The target was large ribosomal subunit protein uL13 from the Parcubacteria group, possibly a single domain of it, and the binder was a 94-residue minibinder.

Target sequence: MIKIDANNLILGRVATEIATYLLGKHRASYVPYKITGEIVEVNNSEKIVVTGKKMLQKNYYHHTGYPGHLKTIKMKELSKADLLRQAVWNMLPKNKLRVERFKLLKLV

Starting binder sequence: SNFINRYIFIMLLNAYHRLKNGEELGEPEREAIEVIAQVLRSRDEEYIEDATEALIAIAEESEEARRLILRTLREAAKDEEIRDIAEEIIEEIQ

Folding the sequences together gives this model.
């Protein structure tokens, strides 16, 4: 198990480091077609540094499948943990192992 | 330009995280599943692929979430524009 303190770390940098451990590239036994990564426990994810990006709360209208009916979705403000999970997911290779590697990520 | 698809996908990742940790879906995660047809209609293949992978993973973690996903996709399949992709995802989850 790898423990990371995300306090004051930049989002992109910490996501890259996490992805390296999830892939297992830190191990000599690494091969791209096997699960060789470790569980990564991340503390203080809400203290990461995110430059300038914040989603404003918005309403979105969509049809419910019947004519003349609109439904409003109220988007919540994204947390830093939300942004970190997406950043890590985006850095994992697009293959059948992606979900299994992503599963090793634990935000505490 | 496609903020809603990104938002929906992030809520699907949250759903997976909560269920994997033995938690229940919150309203934002449940709502994102319920409006998945928005992503399927979007023609953004990358978001469609990401959403598909997330839905399958979510369905494996919770029978209740699986039933919600299947119910939602069967409703989406009534729309001819997205019927084929909705049915493909249903087949992978069942």
């Amino acid at each position: 198990m790898i423990k990371i303190d995300a306090n004051n770390l930049i989002l992109g940098r910490v996501a890259t480091e996490i992805a390296t451990y999830l892939l297992g590239k830190h191990r000599a036994s690494y091969v791209p077609y096997k699960i060789t990564g470790e569980i990564v426990e991340v503390n203080n994810s809400e203290k990461i540094v995110v430059t300038g990006k914040k989603m404003l709360q918005k309403n979105y209208y969509h049809h419910t499948g019947y004519p003349g009916h609109l439904k409003t979705i109220k988007m919540k403000e994204l947390s830093k943990a939300d942004l970190l999970r997406q950043a890590v997911w985006n850095m994992l290779p697009k293959n059948k192992l992606r979900v299994e590697r992503f599963k090793l990520l634990k935000l505490v | 330009s496609n903020f809603i698809n990104r938002y929906i996908f992030i809520m699907l990742l949250n759903a997976y995280h909560r269920l994997k940790n033995g938690e229940e879906l919150g309203e934002p995660e449940r709502e994102a599943i319920e409006v998945i047809a928005q992503v399927l209609r979007s023609r953004d293949e990358e978001y469609i692929e990401d959403a598909t992978e997330a839905l399958i993973a979510i369905a494996e973690e919770s029978e209740e979430a699986r039933r919600l996903i299947l119910r939602t996709l069967r409703e989406a399949a009534k729309d001819e524009e997205i019927r084929d992709i909705a049915e493909e995802i249903i087949e992978e989850i069942q």

All structures were computed, and so was every verdict on whether a mutation strengthened, weakened or maintained binding; nothing was measured.

## Variant 1: position 54

Changing alanine 54 to leucine, in the binder's third helix, improved predicted binding. The alanine had made no consistent contact with the target, whereas leucine reached the target's Trp89. A larger hydrophobic side chain probably helped by covering more of the broad indole ring. Elsewhere, binder Tyr7 picked up target Ile73, and binder Asp79 met target Tyr66. This variant became the working design.

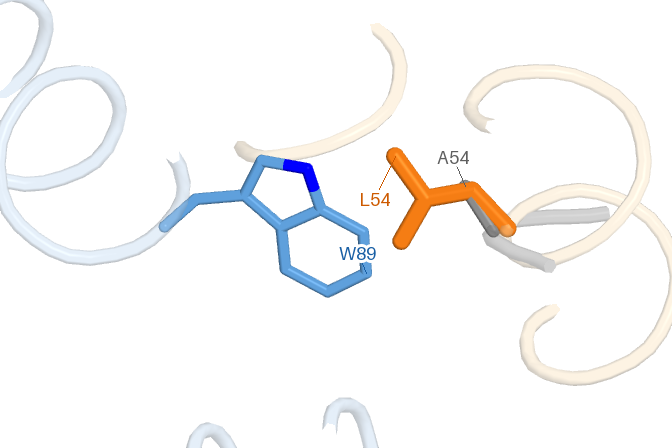
Alanine 54 to leucine beside target Trp89, with the old side chain in gray, the new one in orange and the target in blue. Only one of the repeated predictions is pictured each time, with dashes for its possible hydrogen bonds; the discussion ignores those that don't recur across predictions.

## Variant 2: position 9

Phenylalanine 9 to leucine, in the first helix, gave a better predicted binder. Phe9 had rested against target Trp89, and the smaller leucine had no lasting contact with the target. Binder Glu53 formed a salt bridge with target Arg98, while binder Tyr7 and Arg41 lost touch with target Ile73 and Tyr66, respectively.

These contacts offer no clear explanation for the gain. One possibility is that, with Leu54 now also against Trp89, a smaller residue eased crowding around the ring. Leu9 joined Leu54 in the working design.

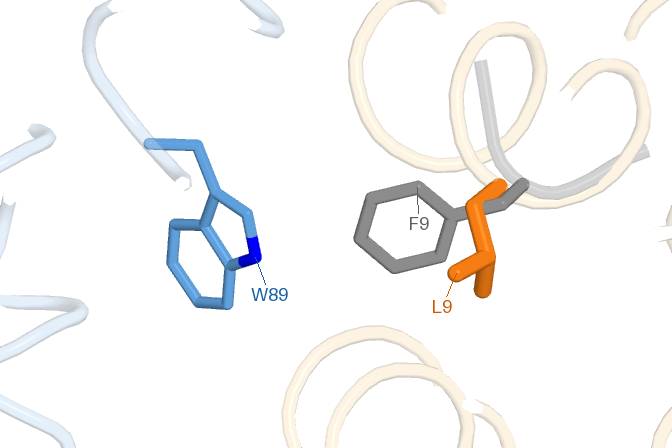
Phenylalanine 9 to leucine, shown with target Trp89.

## Variant 3: position 7

When tyrosine 7 in the first helix was mutated to arginine, computed binding went down sharply. The tyrosine had lain against target Met75 and Leu78 and hydrogen-bonded to the backbone of Lys76. Arginine kept these contacts and added target Tyr61. Binder His17 also gained target Lys106, though binder Phe3 came away from Met75.

So little was lost that the contacts alone do not account for the drop. A flexible, positively charged side chain may be a poor substitute for an aromatic ring on a hydrophobic patch flanked by target lysines. Tyr7 stayed.

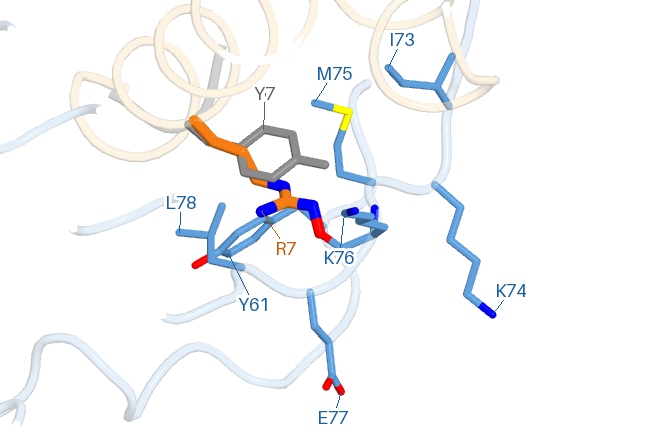
Tyrosine 7 to arginine, with target residues including Tyr61, Met75, Lys76 and Leu78.

## Variant 4: position 46

Glutamate 46 to threonine, in the third helix, left predicted binding essentially unchanged. Glutamate had lain along target Lys94 and formed a salt bridge with it, while the short, neutral threonine only grazed the lysine. Salt bridges exposed to water often contribute little, which may have been the case here. The working design kept Glu46.

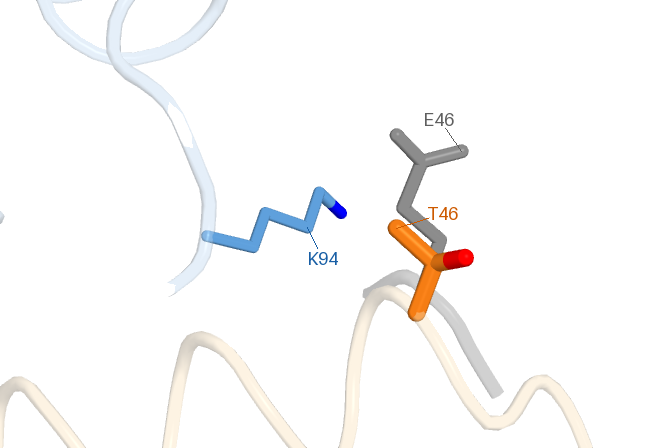
Glutamate 46 to threonine next to target Lys94.

## Variant 5: position 54

Replacing leucine 54 with asparagine was predicted to destabilize the complex severely. Asparagine still touched target Trp89, but binder Asp50 lost its hydrogen bond to that tryptophan. Farther away, binder Phe3 separated from target Met75, and binder Lys20 from target Lys103.

Asparagine is close to leucine in size, so polarity is the likely culprit: an amide gives up favorable contacts with water when it is pressed against an aromatic ring. Leu54 was retained.

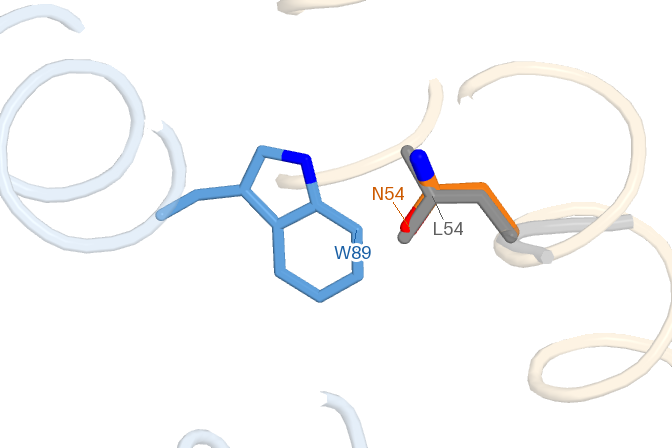
Leucine 54 to asparagine beside target Trp89.

## Variant 6: position 41

Computed binding held steady when arginine 41, in the second helix, became alanine. The arginine had only brushed Gly65 in a target loop. Alanine sat against neighboring Tyr66, and binder Tyr7 regained target Ile73. The long, charged side chain seemed dispensable, but removing it brought no advantage, and the mutation was not kept.

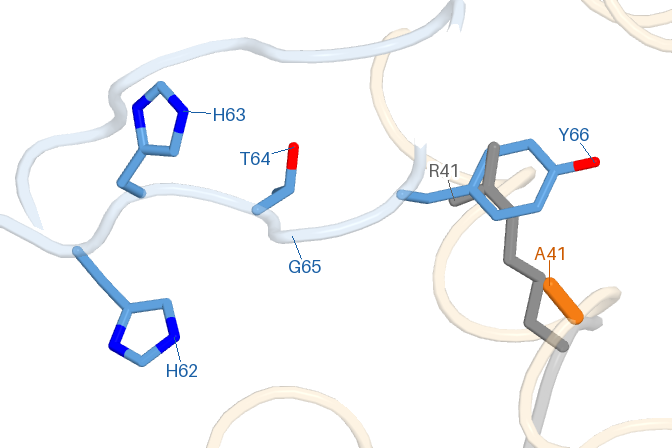
Arginine 41 to alanine, with the target stretch from His62 to Tyr66.

## Variant 7: position 20

Lysine 20 to valine, in the first helix, was predicted to stabilize the complex. The lysine had touched target Lys103 and hydrogen-bonded to the backbone of Leu105, but it also placed a positive charge close to target Lys106. Valine kept the Lys103 contact while shedding both the hydrogen bond and the clash of like charges.

Nearby, binder His17 gained hydrogen bonds to target Arg85 and the backbone of Phe102, and binder Ile4 reached target Ile73. Relief from repulsion plausibly let the helix settle more closely. The working design now carried Leu9, Val20 and Leu54.

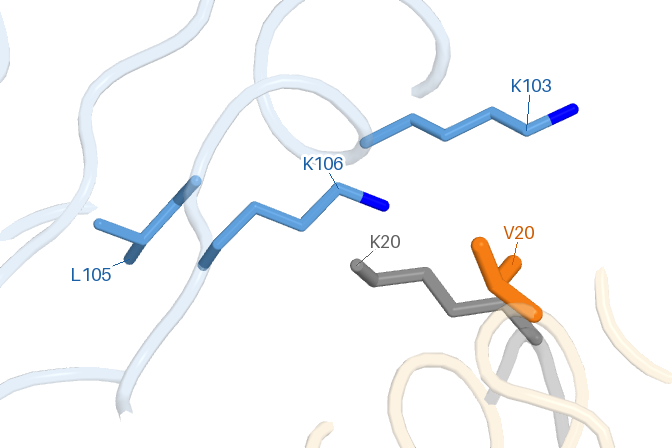
Lysine 20 to valine, with target Lys103, Leu105 and Lys106.

## Variant 8: position 46

Shortening glutamate 46 to aspartate made no appreciable difference to predicted binding. Aspartate preserved the salt bridge to target Lys94 but no longer lay along its side chain. As with threonine, that extra contact appeared to matter little, and Glu46 remained.

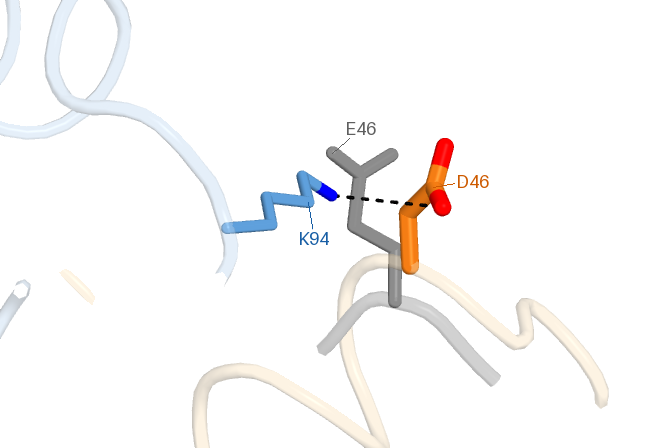
Glutamate 46 to aspartate next to target Lys94.

## Variant 9: position 41

Arginine 41 to methionine produced an equally good predicted binder. In the current working design Arg41 rested against target Tyr66, and methionine did the same, while binder Phe3 gained target Leu56. Either long side chain could apparently lie on the ring, with or without a charge. The working design was left as it was.

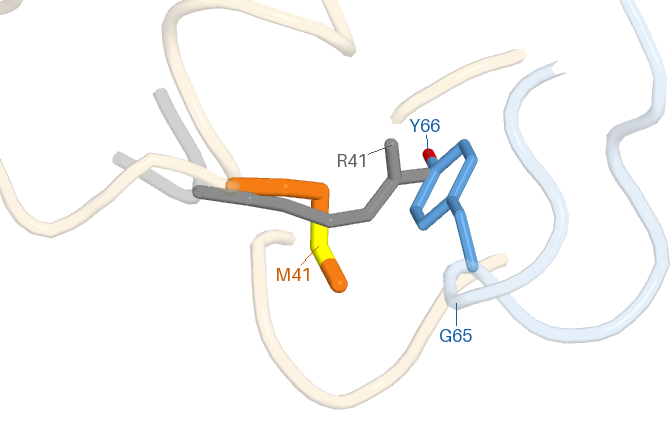
Arginine 41 to methionine near target Gly65 and Tyr66.

## Variant 10: position 13

With leucine 13 in the first helix changed to glutamate, predicted binding was greatly reduced. The leucine had nestled among target Gln86, Trp89 and Phe102. The variant could not be placed reliably on the target, so its contacts are unknown. A likely cause is the cost of burying a carboxylate between aromatic side chains, even with target Arg85 nearby. Leu13 stayed.

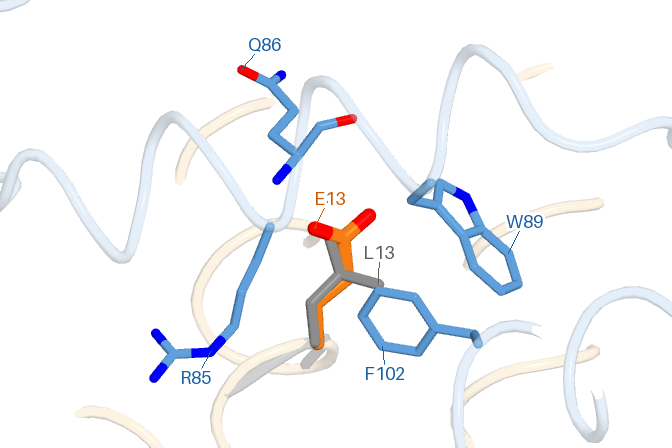
Leucine 13 to glutamate, overlaid on the working design's pose, with target Arg85, Gln86, Trp89 and Phe102.

## Variant 11: position 31

Mutating glutamate 31 to methionine, in the second helix, had no real effect on computed binding. Glutamate had skimmed target Ile73 and Lys74, and methionine made only glancing contact with Ile73. Binder Glu34 also lost its salt bridge to target Lys71. Position 31 may lie too far out for a hydrophobic residue to bury much surface, and the mutation was dropped.

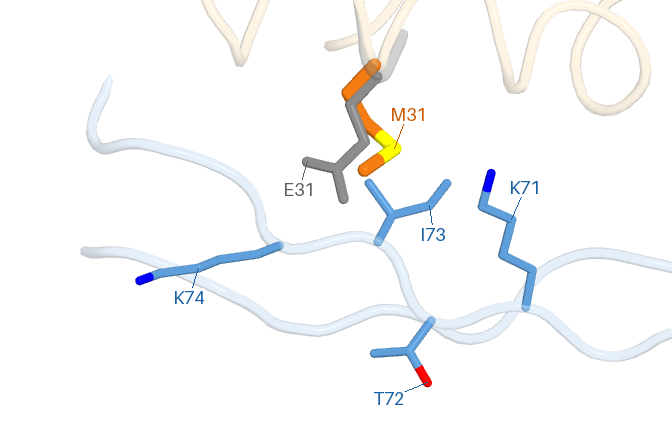
Glutamate 31 to methionine alongside target Lys71, Thr72, Ile73 and Lys74.

## Variant 12: position 46

Glutamate 46 to asparagine left predicted binding where it was. The salt bridge to target Lys94 disappeared, and asparagine found no stable partner in its place. Taken with threonine and aspartate, this suggested that neither charge nor length was important here. Glu46 was kept.

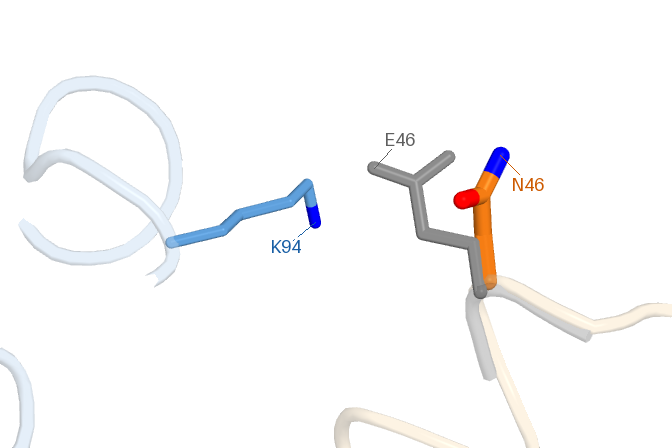
Glutamate 46 to asparagine, shown with target Lys94.

## Variant 13: position 41

The arginine 41 to histidine variant matched the working design in computed binding. Where arginine had leaned on target Tyr66, histidine only lightly touched Gly65 and Tyr66. Since alanine and methionine had also been tolerated, this position seemed to ask little of its side chain. Arg41 remained.

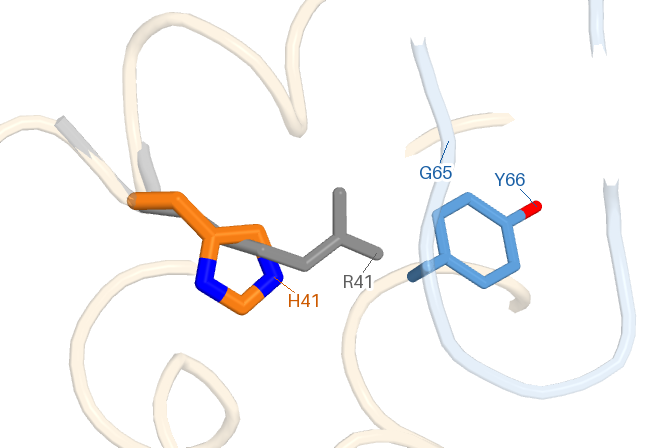
Arginine 41 to histidine near target Gly65 and Tyr66.

## Variant 14: position 34

Predicted binding was preserved when glutamate 34, in the second helix, became glutamine. The salt bridge with target Lys71 turned into a hydrogen bond to the same residue. A neutral polar partner apparently served this lysine about as well as a charged one, and the working design kept its glutamate.

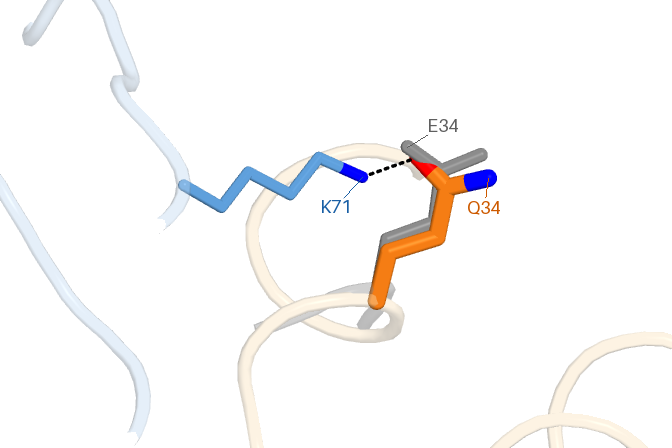
Glutamate 34 to glutamine beside target Lys71.

## Variant 15: position 11

Methionine 11 to asparagine, in the first helix, neither raised nor lowered computed binding noticeably. Methionine had lain against target Lys76, a contact asparagine did not maintain. Binder Leu13 gained target Arg85 and binder Asn21 hydrogen-bonded to target Lys106, while binder Asp79 left target Tyr66. Either the methionine contributed little or these shifts compensated for it. The mutation was not carried forward.

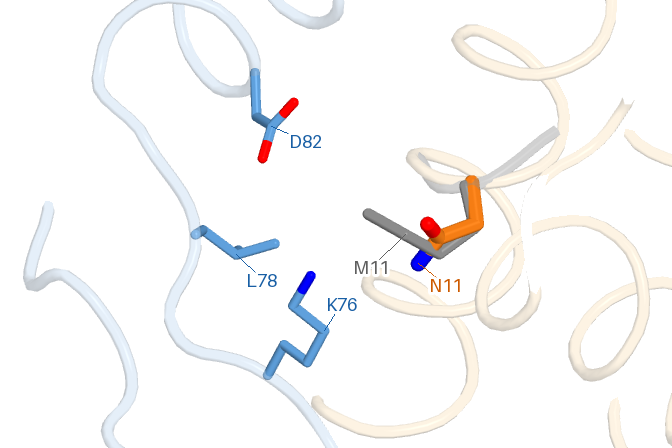
Methionine 11 to asparagine, with target Lys76, Leu78 and Asp82.

## Variant 16: position 1

Serine 1 to alanine, at the binder's N-terminus, left predicted binding unchanged. Neither residue engaged the target consistently, so there was little to gain or lose. Ser1 stayed.

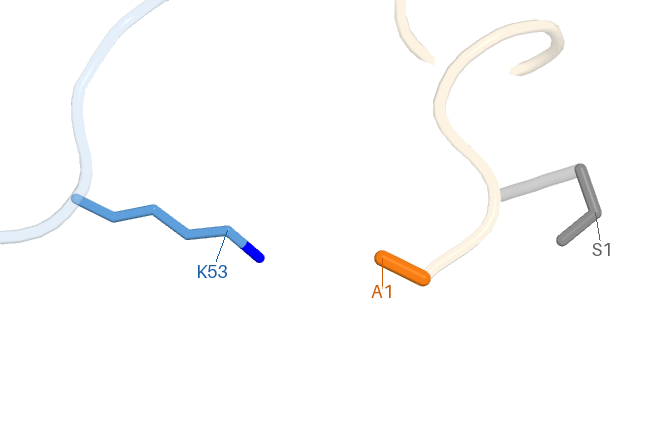
Serine 1 to alanine near target Lys53, with the earlier binder overlaid on the new pose.

## Variant 17: position 14

Swapping asparagine 14 for serine, in the first helix, gave a comparable predicted binder. Asparagine had hydrogen-bonded to target Asp82 and Arg85, which the shorter serine scarcely reached. Binder His17 lost its hydrogen bond to Arg85 as well. These bonds may have been worth little more than the bonds to water that could replace them. The working design retained Asn14.

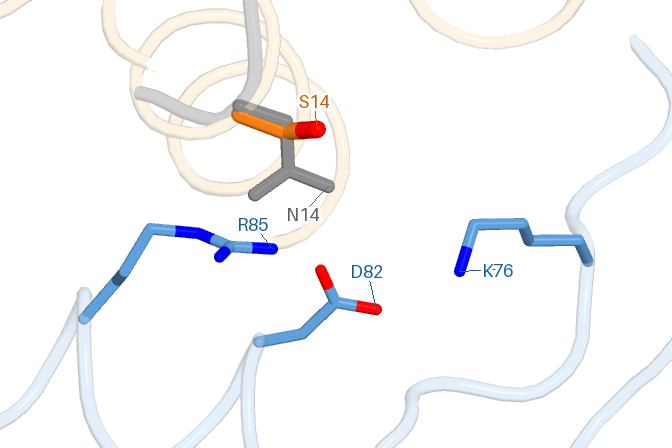
Asparagine 14 to serine, with target Lys76, Asp82 and Arg85.

## Variant 18: position 54

Leucine 54 to lysine yielded a poorer predicted binder. Lysine still lay against target Trp89, and binder Leu13 gained target Arg85. However, binder Arg6 lost its hold on target Gln86, hydrogen bond included, and binder His17 lost its bond to the backbone of target Phe102.

The predicted penalty was smaller than with asparagine. Lysine's hydrocarbon stem may partly imitate leucine, although its charge is probably unwelcome on this positively charged part of the target. Leu54 stayed.

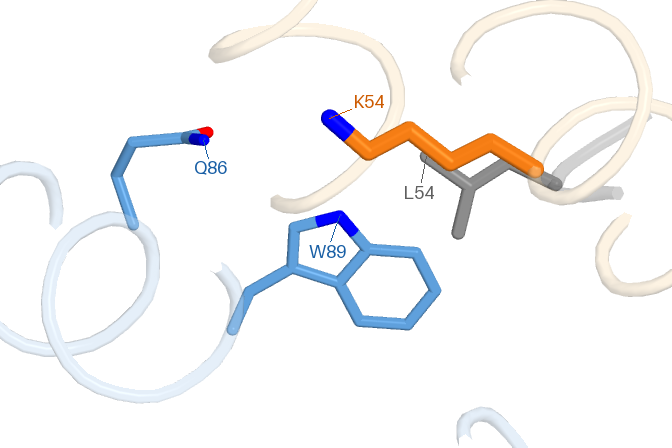
Leucine 54 to lysine, with target Gln86 and Trp89.

## The final design

The best design was variant 7, which combined alanine 54 to leucine, phenylalanine 9 to leucine and lysine 20 to valine. It was a far better predicted binder than the starting design, and its interface was modelled with confidence.

Final binder sequence: SNFINRYILIMLLNAYHRLVNGEELGEPEREAIEVIAQVLRSRDEEYIEDATELLIAIAEESEEARRLILRTLREAAKDEEIRDIAEEIIEEIQ

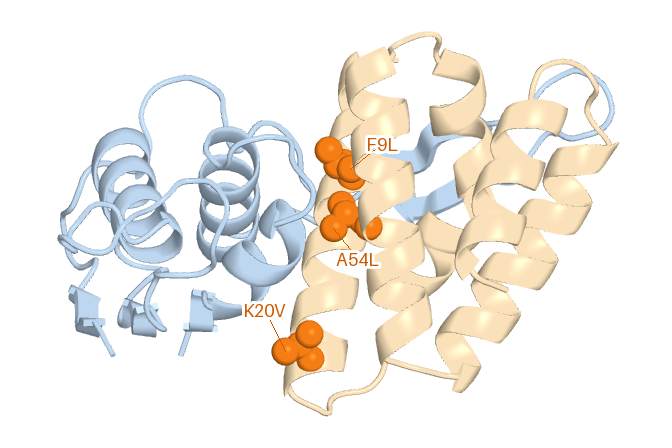
The final complex, with the target in pale blue, the binder in pale orange and the side chains that differ from the start as orange spheres.

## What this target wants

The predictions favored hydrophobic side chains around the target's Trp89 and Phe102. Leucine at binder positions 13 and 54 served this patch, and glutamate at 13 and asparagine or lysine at 54 are substitutions to avoid. More bulk was not always preferred: with Leu54 present, leucine did better than phenylalanine at position 9.

On the patch formed by target Met75 and Leu78, the predictions strongly favored tyrosine over arginine at binder position 7. Near target Lys103 and Lys106, they favored neutral valine over lysine at position 20. Introducing a positive charge at 7 or 54 reduced predicted binding and removing one at 20 improved it, which argues against bringing such charges close to the target's own.

Binder positions 1, 11, 14, 31, 34, 41 and 46 tolerated every substitution tried, even when a salt bridge or hydrogen bond was lost, although each was tested only on its own. Other residues in the final interface, including binder Phe3, Ile4, Ile10, Tyr16, His17 and Asp50, were never mutated, so their importance remains open. Overall, the predictions favored a binder that covers the target's aromatic and hydrophobic patches with well-fitting, uncharged side chains, and they were largely indifferent to the polar pairings tested elsewhere.